# Minibinder mutations at the surface of a rosid NADH:flavin oxidoreductase domain

The binder covers a surface of helices, loops and a little strand on a rosid NADH:flavin oxidoreductase/NADH oxidase N-terminal domain-containing protein. It is a 70-residue minibinder with one helix and four strands. All structures and binding effects described here are computed, not measured.

Target sequence: MLITNGFDGVEIHGAHGYLIEQFLKDEVNDRTDQYGGSIENRCRFALEIVEATANEIGAHRVGIRLSPFANYNESGDSNPEALGLYMAESLNKYGILYSHMVEPRMKTAGEKCYTPHSLLPMRKAFSGTFLVAGGYGRDDGNKLSCG

Starting design: MSEAEKEFLKEHKKIGGKIDVKFIKENGDAVLELTMKNKKKKLRLRIRFKKDKKSGQYQVVDQEVEKLNN

Folding the sequences together gives this model.
Amino acid sequence: MLITNGFDGVEIHGAHGYLIEQFLKDEVNDRTDQYGGSIENRCRFALEIVEATANEIGAHRVGIRLSPFANYNESGDSNPEALGLYMAESLNKYGILYSHMVEPRMKTAGEKCYTPHSLLPMRKAFSGTFLVAGGYGRDDGNKLSCG
Amino acid sequence: MSEAEKEFLKEHKKIGGKIDVKFIKENGDAVLELTMKNKKKKLRLRIRFKKDKKSGQYQVVDQEVEKLNN
Repeated sequence: MLITNGFDGVEIHGAHGYLIEQFLKDEVNDRTDQYGGSIENRCRFALEIVEATANEIGAHRVGIRLSPFANYNESGDSNPEALGLYMAESLNKYGILYSHMVEPRMKTAGEKCYTPHSLLPMRKAFSGTFLVAGGYGRDDGNKLSCG
Repeated sequence: MSEAEKEFLKEHKKIGGKIDVKFIKENGDAVLELTMKNKKKKLRLRIRFKKDKKSGQYQVVDQEVEKLNN
């Protein structure tokens, strides 16, 4: 019996201005082909990479990092909640191990800090392990809002 | 983005069409190959990942665009 050596794991980087994020976010992706316009089209490239990776090394060794709400390095997305939800739902088809999403930046309203955005819909929609990273939003807005 | 990624993206905006996606194992490395072509040009972006011994995760160690005939 041959023992197959696999990779320990691969995290696909769909965040932080990496190549994949250039397709995901509509304020950066101005394409008119099958990779631009609709959320389905913008997510096509990322999902094809996930599929190819899962097929080659096994879905249980694949994770993805996403930052639907981030905009401090690149232009953002006009509907980041819809983008994140579509990705979370679509990734279930490939059975990958985990999704790692950057949480939205907190915003101050009175003496309490709030955000109009949440990862909860994506967490509920994604069937694998859901990991959260701290969010970094607009620097100019946060100082004034909490002050 | 790397210069190789910027070049691939720029050229694909001109040409359009399907990006052929392959993930392969090469000499113990993982390689993501993104290929596009038209009637006269074939371009391939290769992104090479090597396992970092400290973290156990694959890290990008090389990226290049290959300009191919056909």

Mutations are always in the binder, and are carried forward only where stated.

## Trial 1

Alanine replaces both Leu9, a helix residue lying against target Phe23, and Leu32, a strand residue against target Ile49. The variant is probably looser than the starting design. Ala9 only grazes target Leu19, Ala32 has no stable contact, and the binder shifts. Shortening these side chains likely uncovers hydrophobic surface, though their separate effects are unknown.

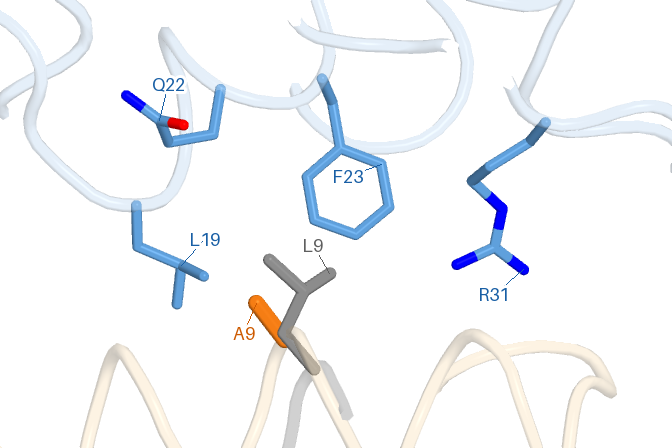
Alanine in place of Leu9 near target Leu19 and Phe23, with the old side chain gray, the new one orange and target residues blue. The close-ups each come from a single predicted structure, whose polar contacts are dashed; the text follows the consensus of the predictions, so the two can differ.

## Trial 2

Aspartate replaces Lys51, which forms a salt bridge with target Asp8, and threonine replaces Tyr58, which rests on target Gly9 and Val10. Predicted affinity is reduced. Asp51 meets target Gly6 and Phe7, hydrogen-bonding to the latter's backbone, while Thr58 scarcely reaches the surface. An acid near target Asp8 and the smaller side chain at 58 are both plausible costs.

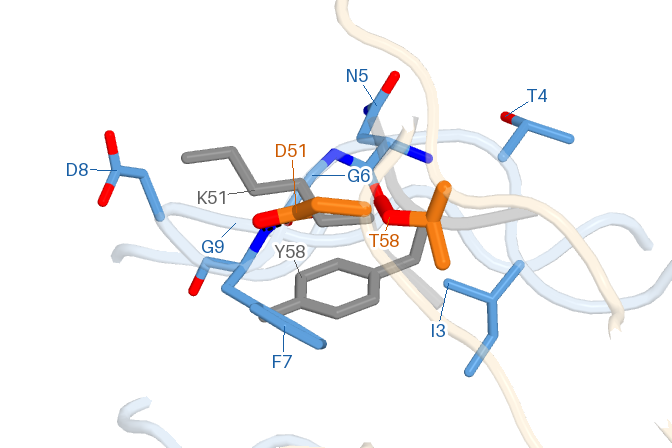
Threonine in place of Tyr58 and aspartate in place of Lys51, with target Phe7, Asp8 and Gly9.

## Trial 3

This trial puts isoleucine in place of Phe23, valine in place of Asp29, aspartate in place of Ala30 and alanine in place of Leu45. Phe23 covers target Ala52, Thr53, Glu56 and Ile57; the others make little or no contact. The variant is predicted to bind far less strongly. No reliable binding arrangement emerges, so contacts cannot identify the cause.

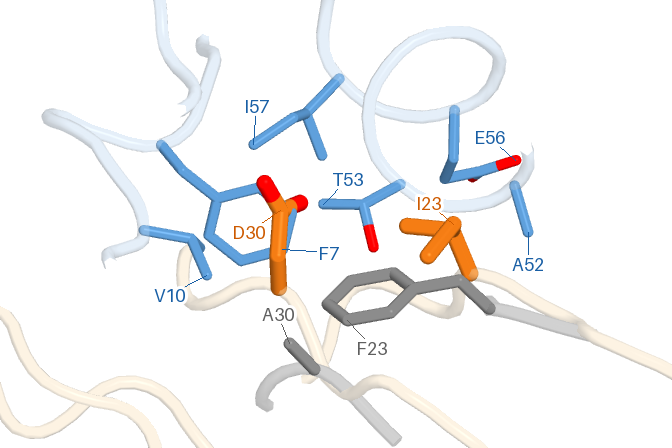
Isoleucine in place of Phe23 and aspartate in place of Ala30, laid onto the earlier design's pose, with target Phe7, Ala52 and Glu56.

## Trial 4

Threonine replaces His12, a helix residue that hydrogen-bonds to target Arg31 and leans on it and on target Tyr35. Better binding is likely, and the mutation is carried forward. Thr12 keeps a hydrogen bond to target Arg31 and adds one involving backbone, while binder Lys13 settles against the same arginine. A smaller polar side chain may let the helix approach this loop more closely.

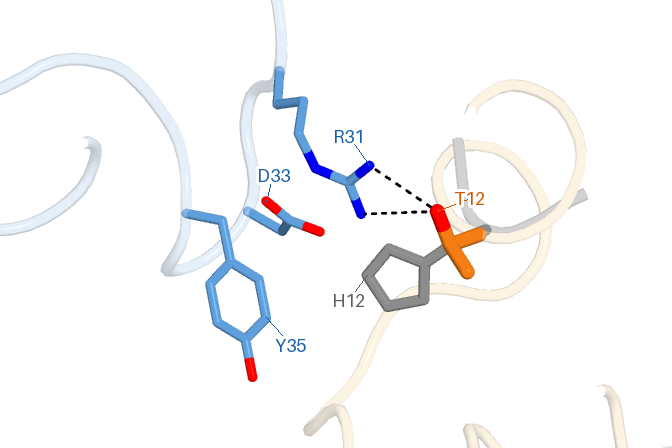
Threonine in place of His12, with target Arg31, Asp33 and Tyr35.

## Trial 5

Alanine replaces Ile19, histidine replaces Phe23, glycine replaces Ser55 and arginine replaces Tyr58. Ile19 sits among target Phe23, Tyr35 and Phe45. Binder Phe23 meets target Thr53, Glu56 and Ile57, Ser55 brushes target Thr4, and Tyr58 here lies on target Gly6 and Phe7.

Modelled engagement is far worse than for the best design so far. The binder shifts: Ala19 loses target Phe23, His23 retains only target Glu56, and Arg58 finds no lasting partner. Thinner nonpolar packing at several sites probably contributes.

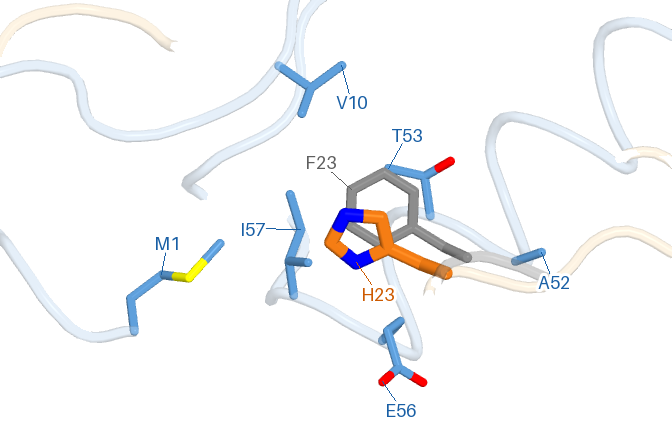
Histidine in place of Phe23, with target Thr53, Glu56 and Ile57.

## Trial 6

Leucine replaces Lys25, a strand residue just reaching target Ile57, and glutamate replaces Gln63, which has no stable target contact. The variant is probably tighter, and both mutations are kept. Leu25 lies against target Glu56 and Ile57, while Glu63 stays clear of the target. The added packing may help, but an indirect effect of Glu63 is also possible.

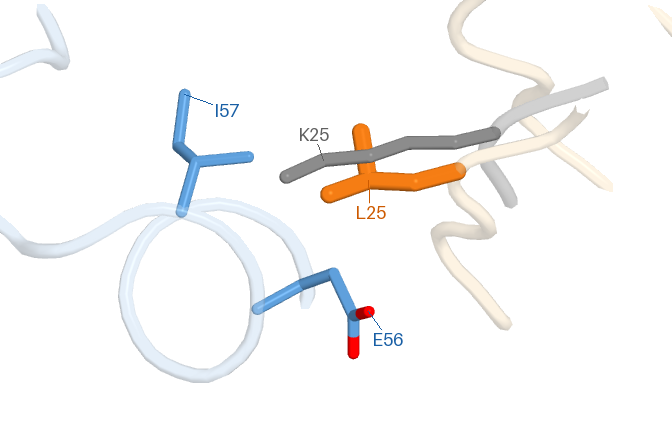
Leucine in place of Lys25, with target Glu56 and Ile57.

## Trial 7

Serine replaces Glu5, which touches target Leu19, and lysine replaces Ile19, the loop residue among target Phe23, Tyr35 and Phe45. Predicted affinity falls sharply, and the binder cannot be placed with confidence. Burying a charge among aromatic rings is generally costly, making Lys19 the likelier cause, although it is not tested alone.

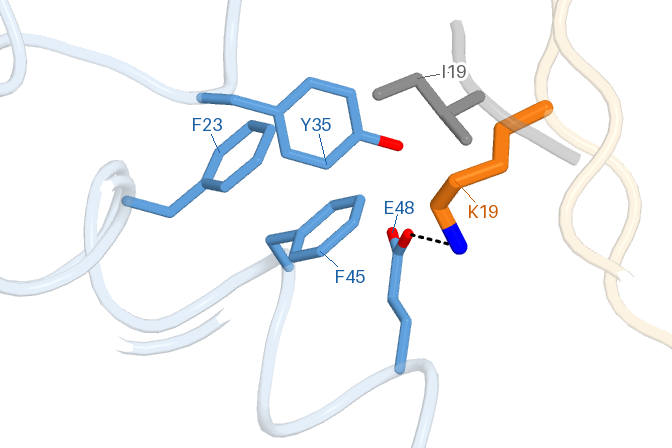
Lysine in place of Ile19, with target Phe23, Tyr35 and Phe45.

## Trial 8

Isoleucine replaces Val21, which contacts target Glu48, Ile49 and Ala52, and serine replaces Lys39, a loop residue without a target partner. The variant is expected to bind about as strongly as the best design so far. Ile21 additionally reaches target Phe45, but binder Phe23 loses target Ala52 and the salt bridge from Lys51 to target Asp8 disappears. These changes may cancel, or each may matter little.

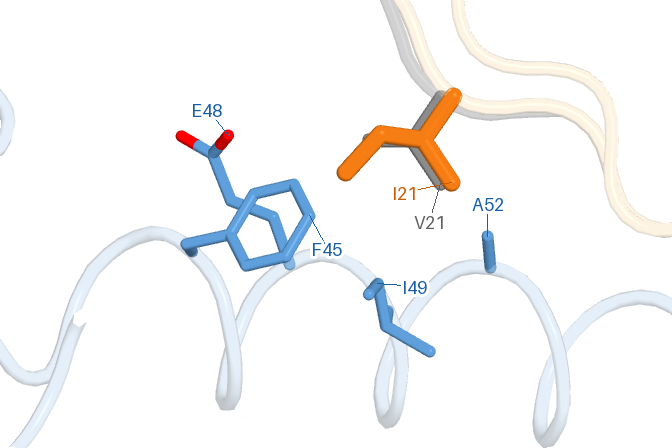
Isoleucine in place of Val21, with target Phe45, Glu48, Ile49 and Ala52.

## Trial 9

Tryptophan replaces both Leu9, against target Gln22 and Phe23, and Tyr58, against target Gly9 and Val10. Binding is likely worse. Trp9 extends to target Asn29 and Arg31, while Trp58 moves to target Leu2 and hydrogen-bonds to the backbone of target Gly9. The added contacts do not explain the decline; either bulky ring may fit awkwardly.

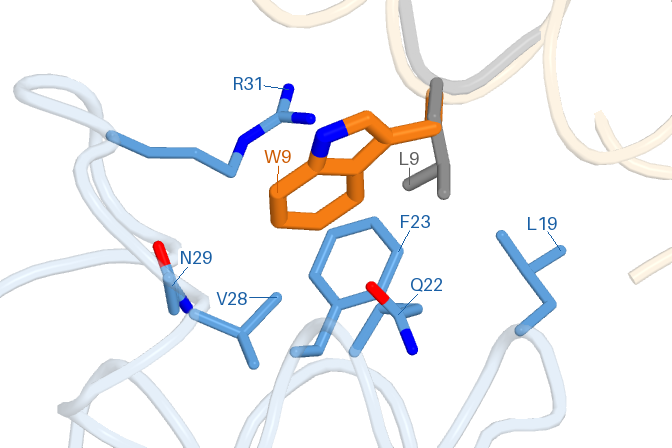
Tryptophan in place of Leu9, with target Gln22, Phe23, Asn29 and Arg31.

## Trial 10

This trial puts isoleucine in place of Phe23, lysine back in place of Leu25, methionine in place of Phe49 and phenylalanine in place of Val65. Phe23 spans target Ala52, Thr53, Glu56 and Ile57, Leu25 shares the last two, and the others have no stable contact.

The target is predicted to be engaged better, and all four mutations are carried forward. Ile23 and Lys25 both give up target Ile57, Met49 and Phe65 remain off the interface, and binder Gly17 gains a backbone hydrogen bond to target Asp33. The binder may seat differently, but no single mutation can be credited. Ile23 is evidently acceptable here, despite its presence in trial 3.

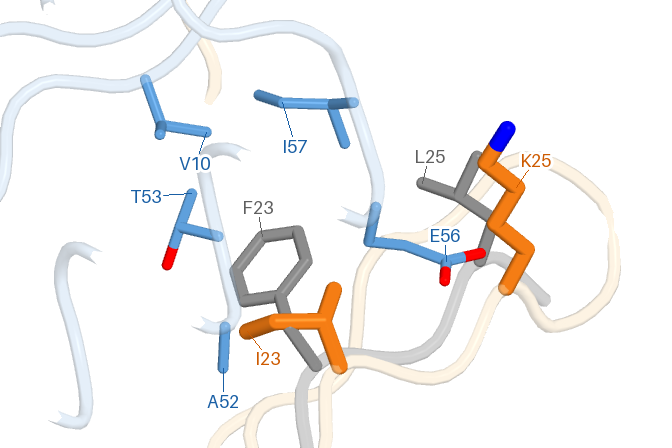
Isoleucine in place of Phe23 and lysine in place of Leu25, with target Ala52, Thr53, Glu56 and Ile57.

## Trial 11

Glycine replaces Glu5, the helix residue touching target Leu19. The variant is probably indistinguishable from the best design so far. Gly5 hardly reaches that leucine, suggesting that the glutamate side chain contributes little.

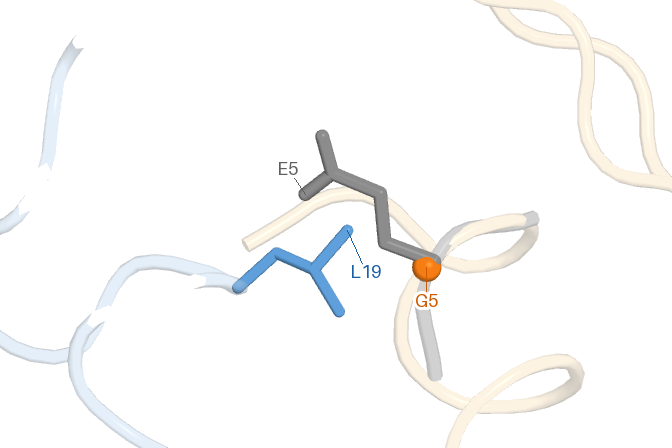
Glycine in place of Glu5, with target Leu19.

## Trial 12

Leucine replaces Met1, glutamate replaces Leu9, asparagine replaces Lys18 and proline replaces Ser55. Met1 covers target Tyr18, Leu19 and Gln22, and Leu9 covers target Leu19, Gln22 and Phe23; the other two only skim the surface.

Predicted affinity is greatly reduced. Leu1 keeps the methionine's partners, and Asn18 and Pro55 remain marginal, but Glu9 exchanges its packing for a backbone hydrogen bond to target Arg31. Lost hydrophobic cover at position 9 is the most plausible cause, though proline could also strain its loop.

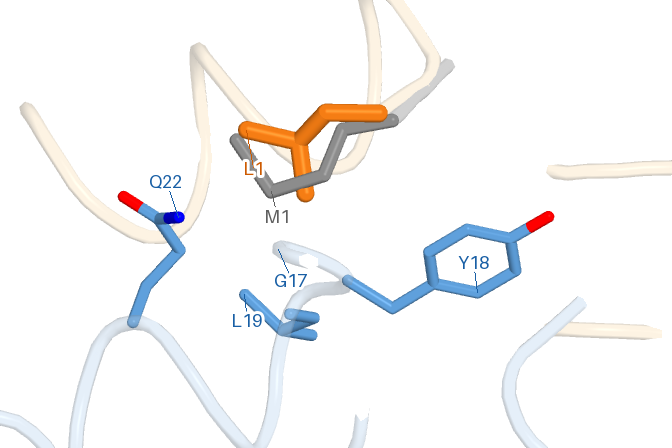
Leucine in place of Met1, with target Tyr18, Leu19 and Gln22.

## Trial 13

Methionine replaces Tyr58, which rests on target Gly9 and Val10. The variant is predicted to bind about as strongly as the best design so far. Met58 turns to target Phe7, which binder Ala30 now also contacts. A flexible nonpolar side chain apparently finds comparable packing, so the ring seems dispensable.

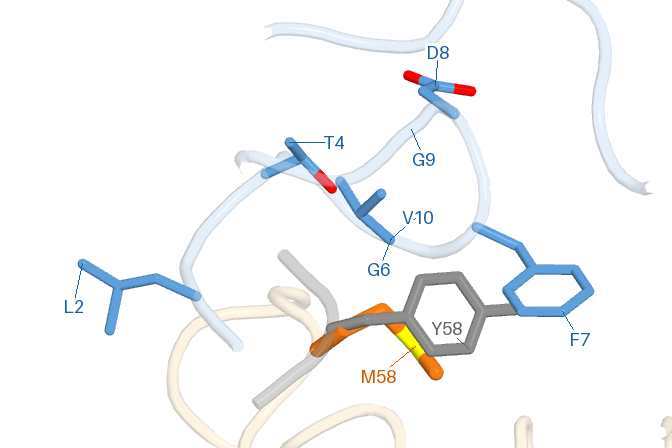
Methionine in place of Tyr58, with target Phe7, Gly9 and Val10.

## Trial 14

Aspartate replaces Glu5, beside target Leu19. Binding is likely unchanged. The shorter acid retains the contact and, together with the glycine variant, suggests a tolerant position.

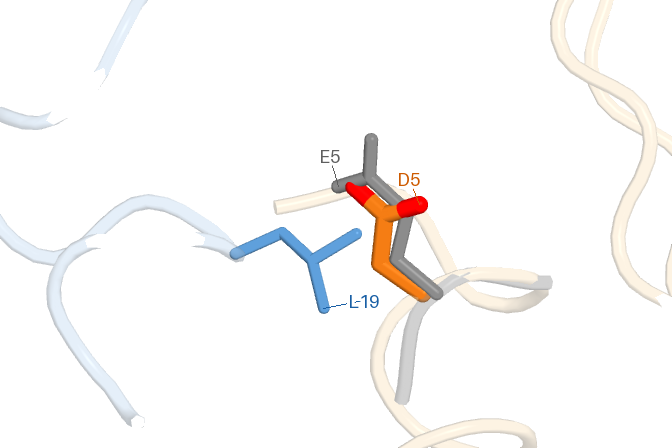
Aspartate in place of Glu5, with target Leu19.

## Trial 15

Valine replaces Ile23, glutamate replaces Lys25, methionine replaces Leu34 and leucine replaces Met36. Ile23 meets target Ala52, Thr53 and Glu56, Lys25 meets target Glu56, Leu34 covers target Phe45 and Ile49, and Met36 grazes target Arg31 and Asp33.

In the model, the target is engaged about as well as before. Val23 retains its partners, Met34 keeps only target Phe45, Glu25 and Leu36 make little or no contact, and binder Met49 gains target Val10. Conserving nonpolar character at 23 and 34 may be enough.

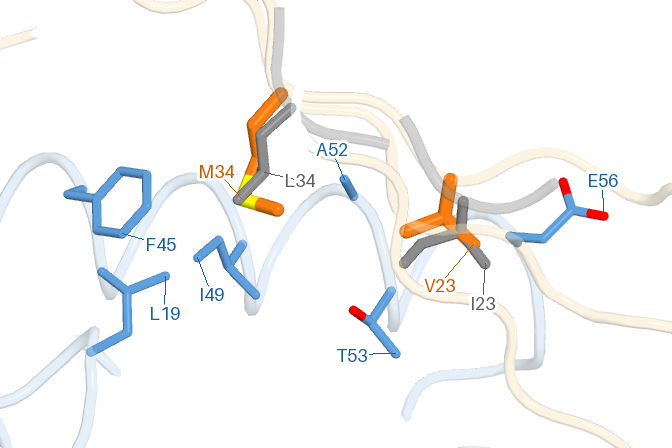
Valine in place of Ile23 and methionine in place of Leu34, with target Phe45, Ile49, Ala52 and Glu56.

## Trial 16

Tryptophan replaces Leu45, a strand residue in faint contact with target Leu19. The variant is probably much looser. Trp45 packs against that leucine, and binder Phe8 gains target Phe45, while Gln57 loses target Thr4. These contacts do not account for so large a decline; the ring may crowd the binder's own fold.

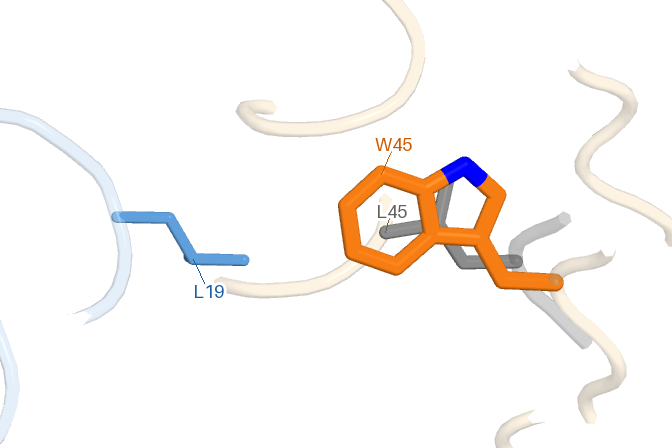
Tryptophan in place of Leu45, with target Leu19.

## Trial 17

Arginine replaces Leu9, serine replaces Val21, glutamate replaces Ile23 and serine replaces Met36. Leu9 covers target Leu19, Gln22 and Phe23, Val21 meets target Glu48 and Ile49, Ile23 meets target Ala52, Thr53 and Glu56, and Met36 is peripheral. Predicted affinity is greatly reduced, with no dependable model of the complex. Making several hydrophobic contact residues polar at once probably removes too much of the interface.

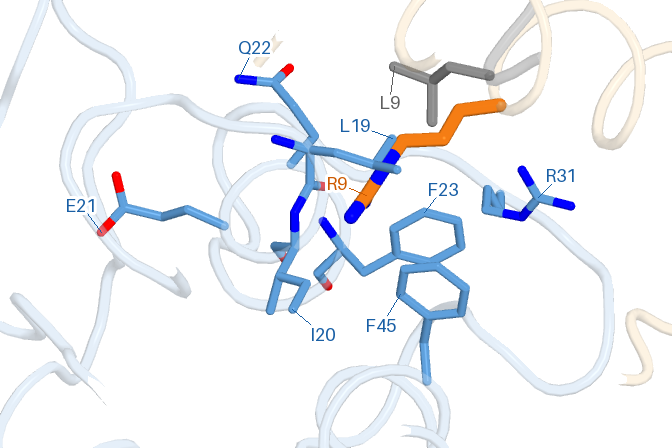
Arginine in place of Leu9, laid onto the earlier design's pose, with target Leu19, Gln22 and Phe23.

## The final design

The best design overall comes from trial 10. It differs from the start by Thr12, Ile23, Met49, Glu63 and Phe65, and is predicted to bind far better, with a confidently modelled interface.

Final design: MSEAEKEFLKETKKIGGKIDVKIIKENGDAVLELTMKNKKKKLRLRIRMKKDKKSGQYQVVDEEFEKLNN

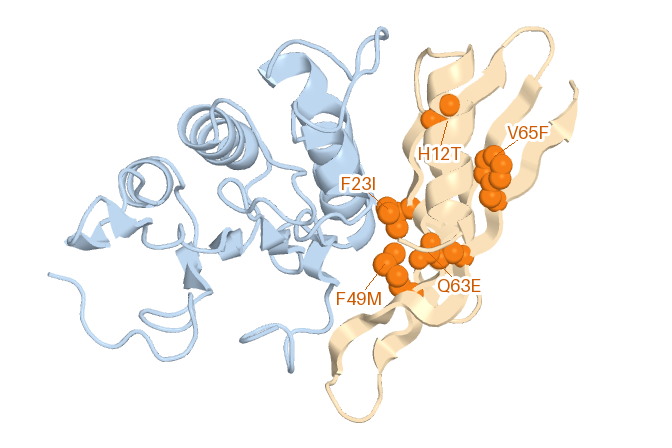
The final complex, with the target pale blue, the binder pale orange and side chains that differ from the start as orange spheres.

## What the target wants

The predictions favor medium-sized nonpolar side chains over the target's hydrophobic center: Leu9 on target Leu19 and Phe23, Ile19 among target Phe23, Tyr35 and Phe45, and Val21, Leu32 and Leu34 around target Ile49. Isoleucine or valine suits position 23, over target Ala52 and Thr53. Most of this evidence comes from combined mutations.

At the edges, the clearest predicted gain is threonine at position 12, hydrogen-bonded to target Arg31. Binder Lys13 and Lys51 pair with target Asp30 and Asp8, though the latter bridge may be dispensable. Position 58 accepts tyrosine or methionine, and positions 5 and 25 appear tolerant.

The predictions argue against tryptophan at position 45 and, less directly, against charge or truncation at positions 9 and 19, polar residues at 21 and 23, and added bulk merely to gain contacts.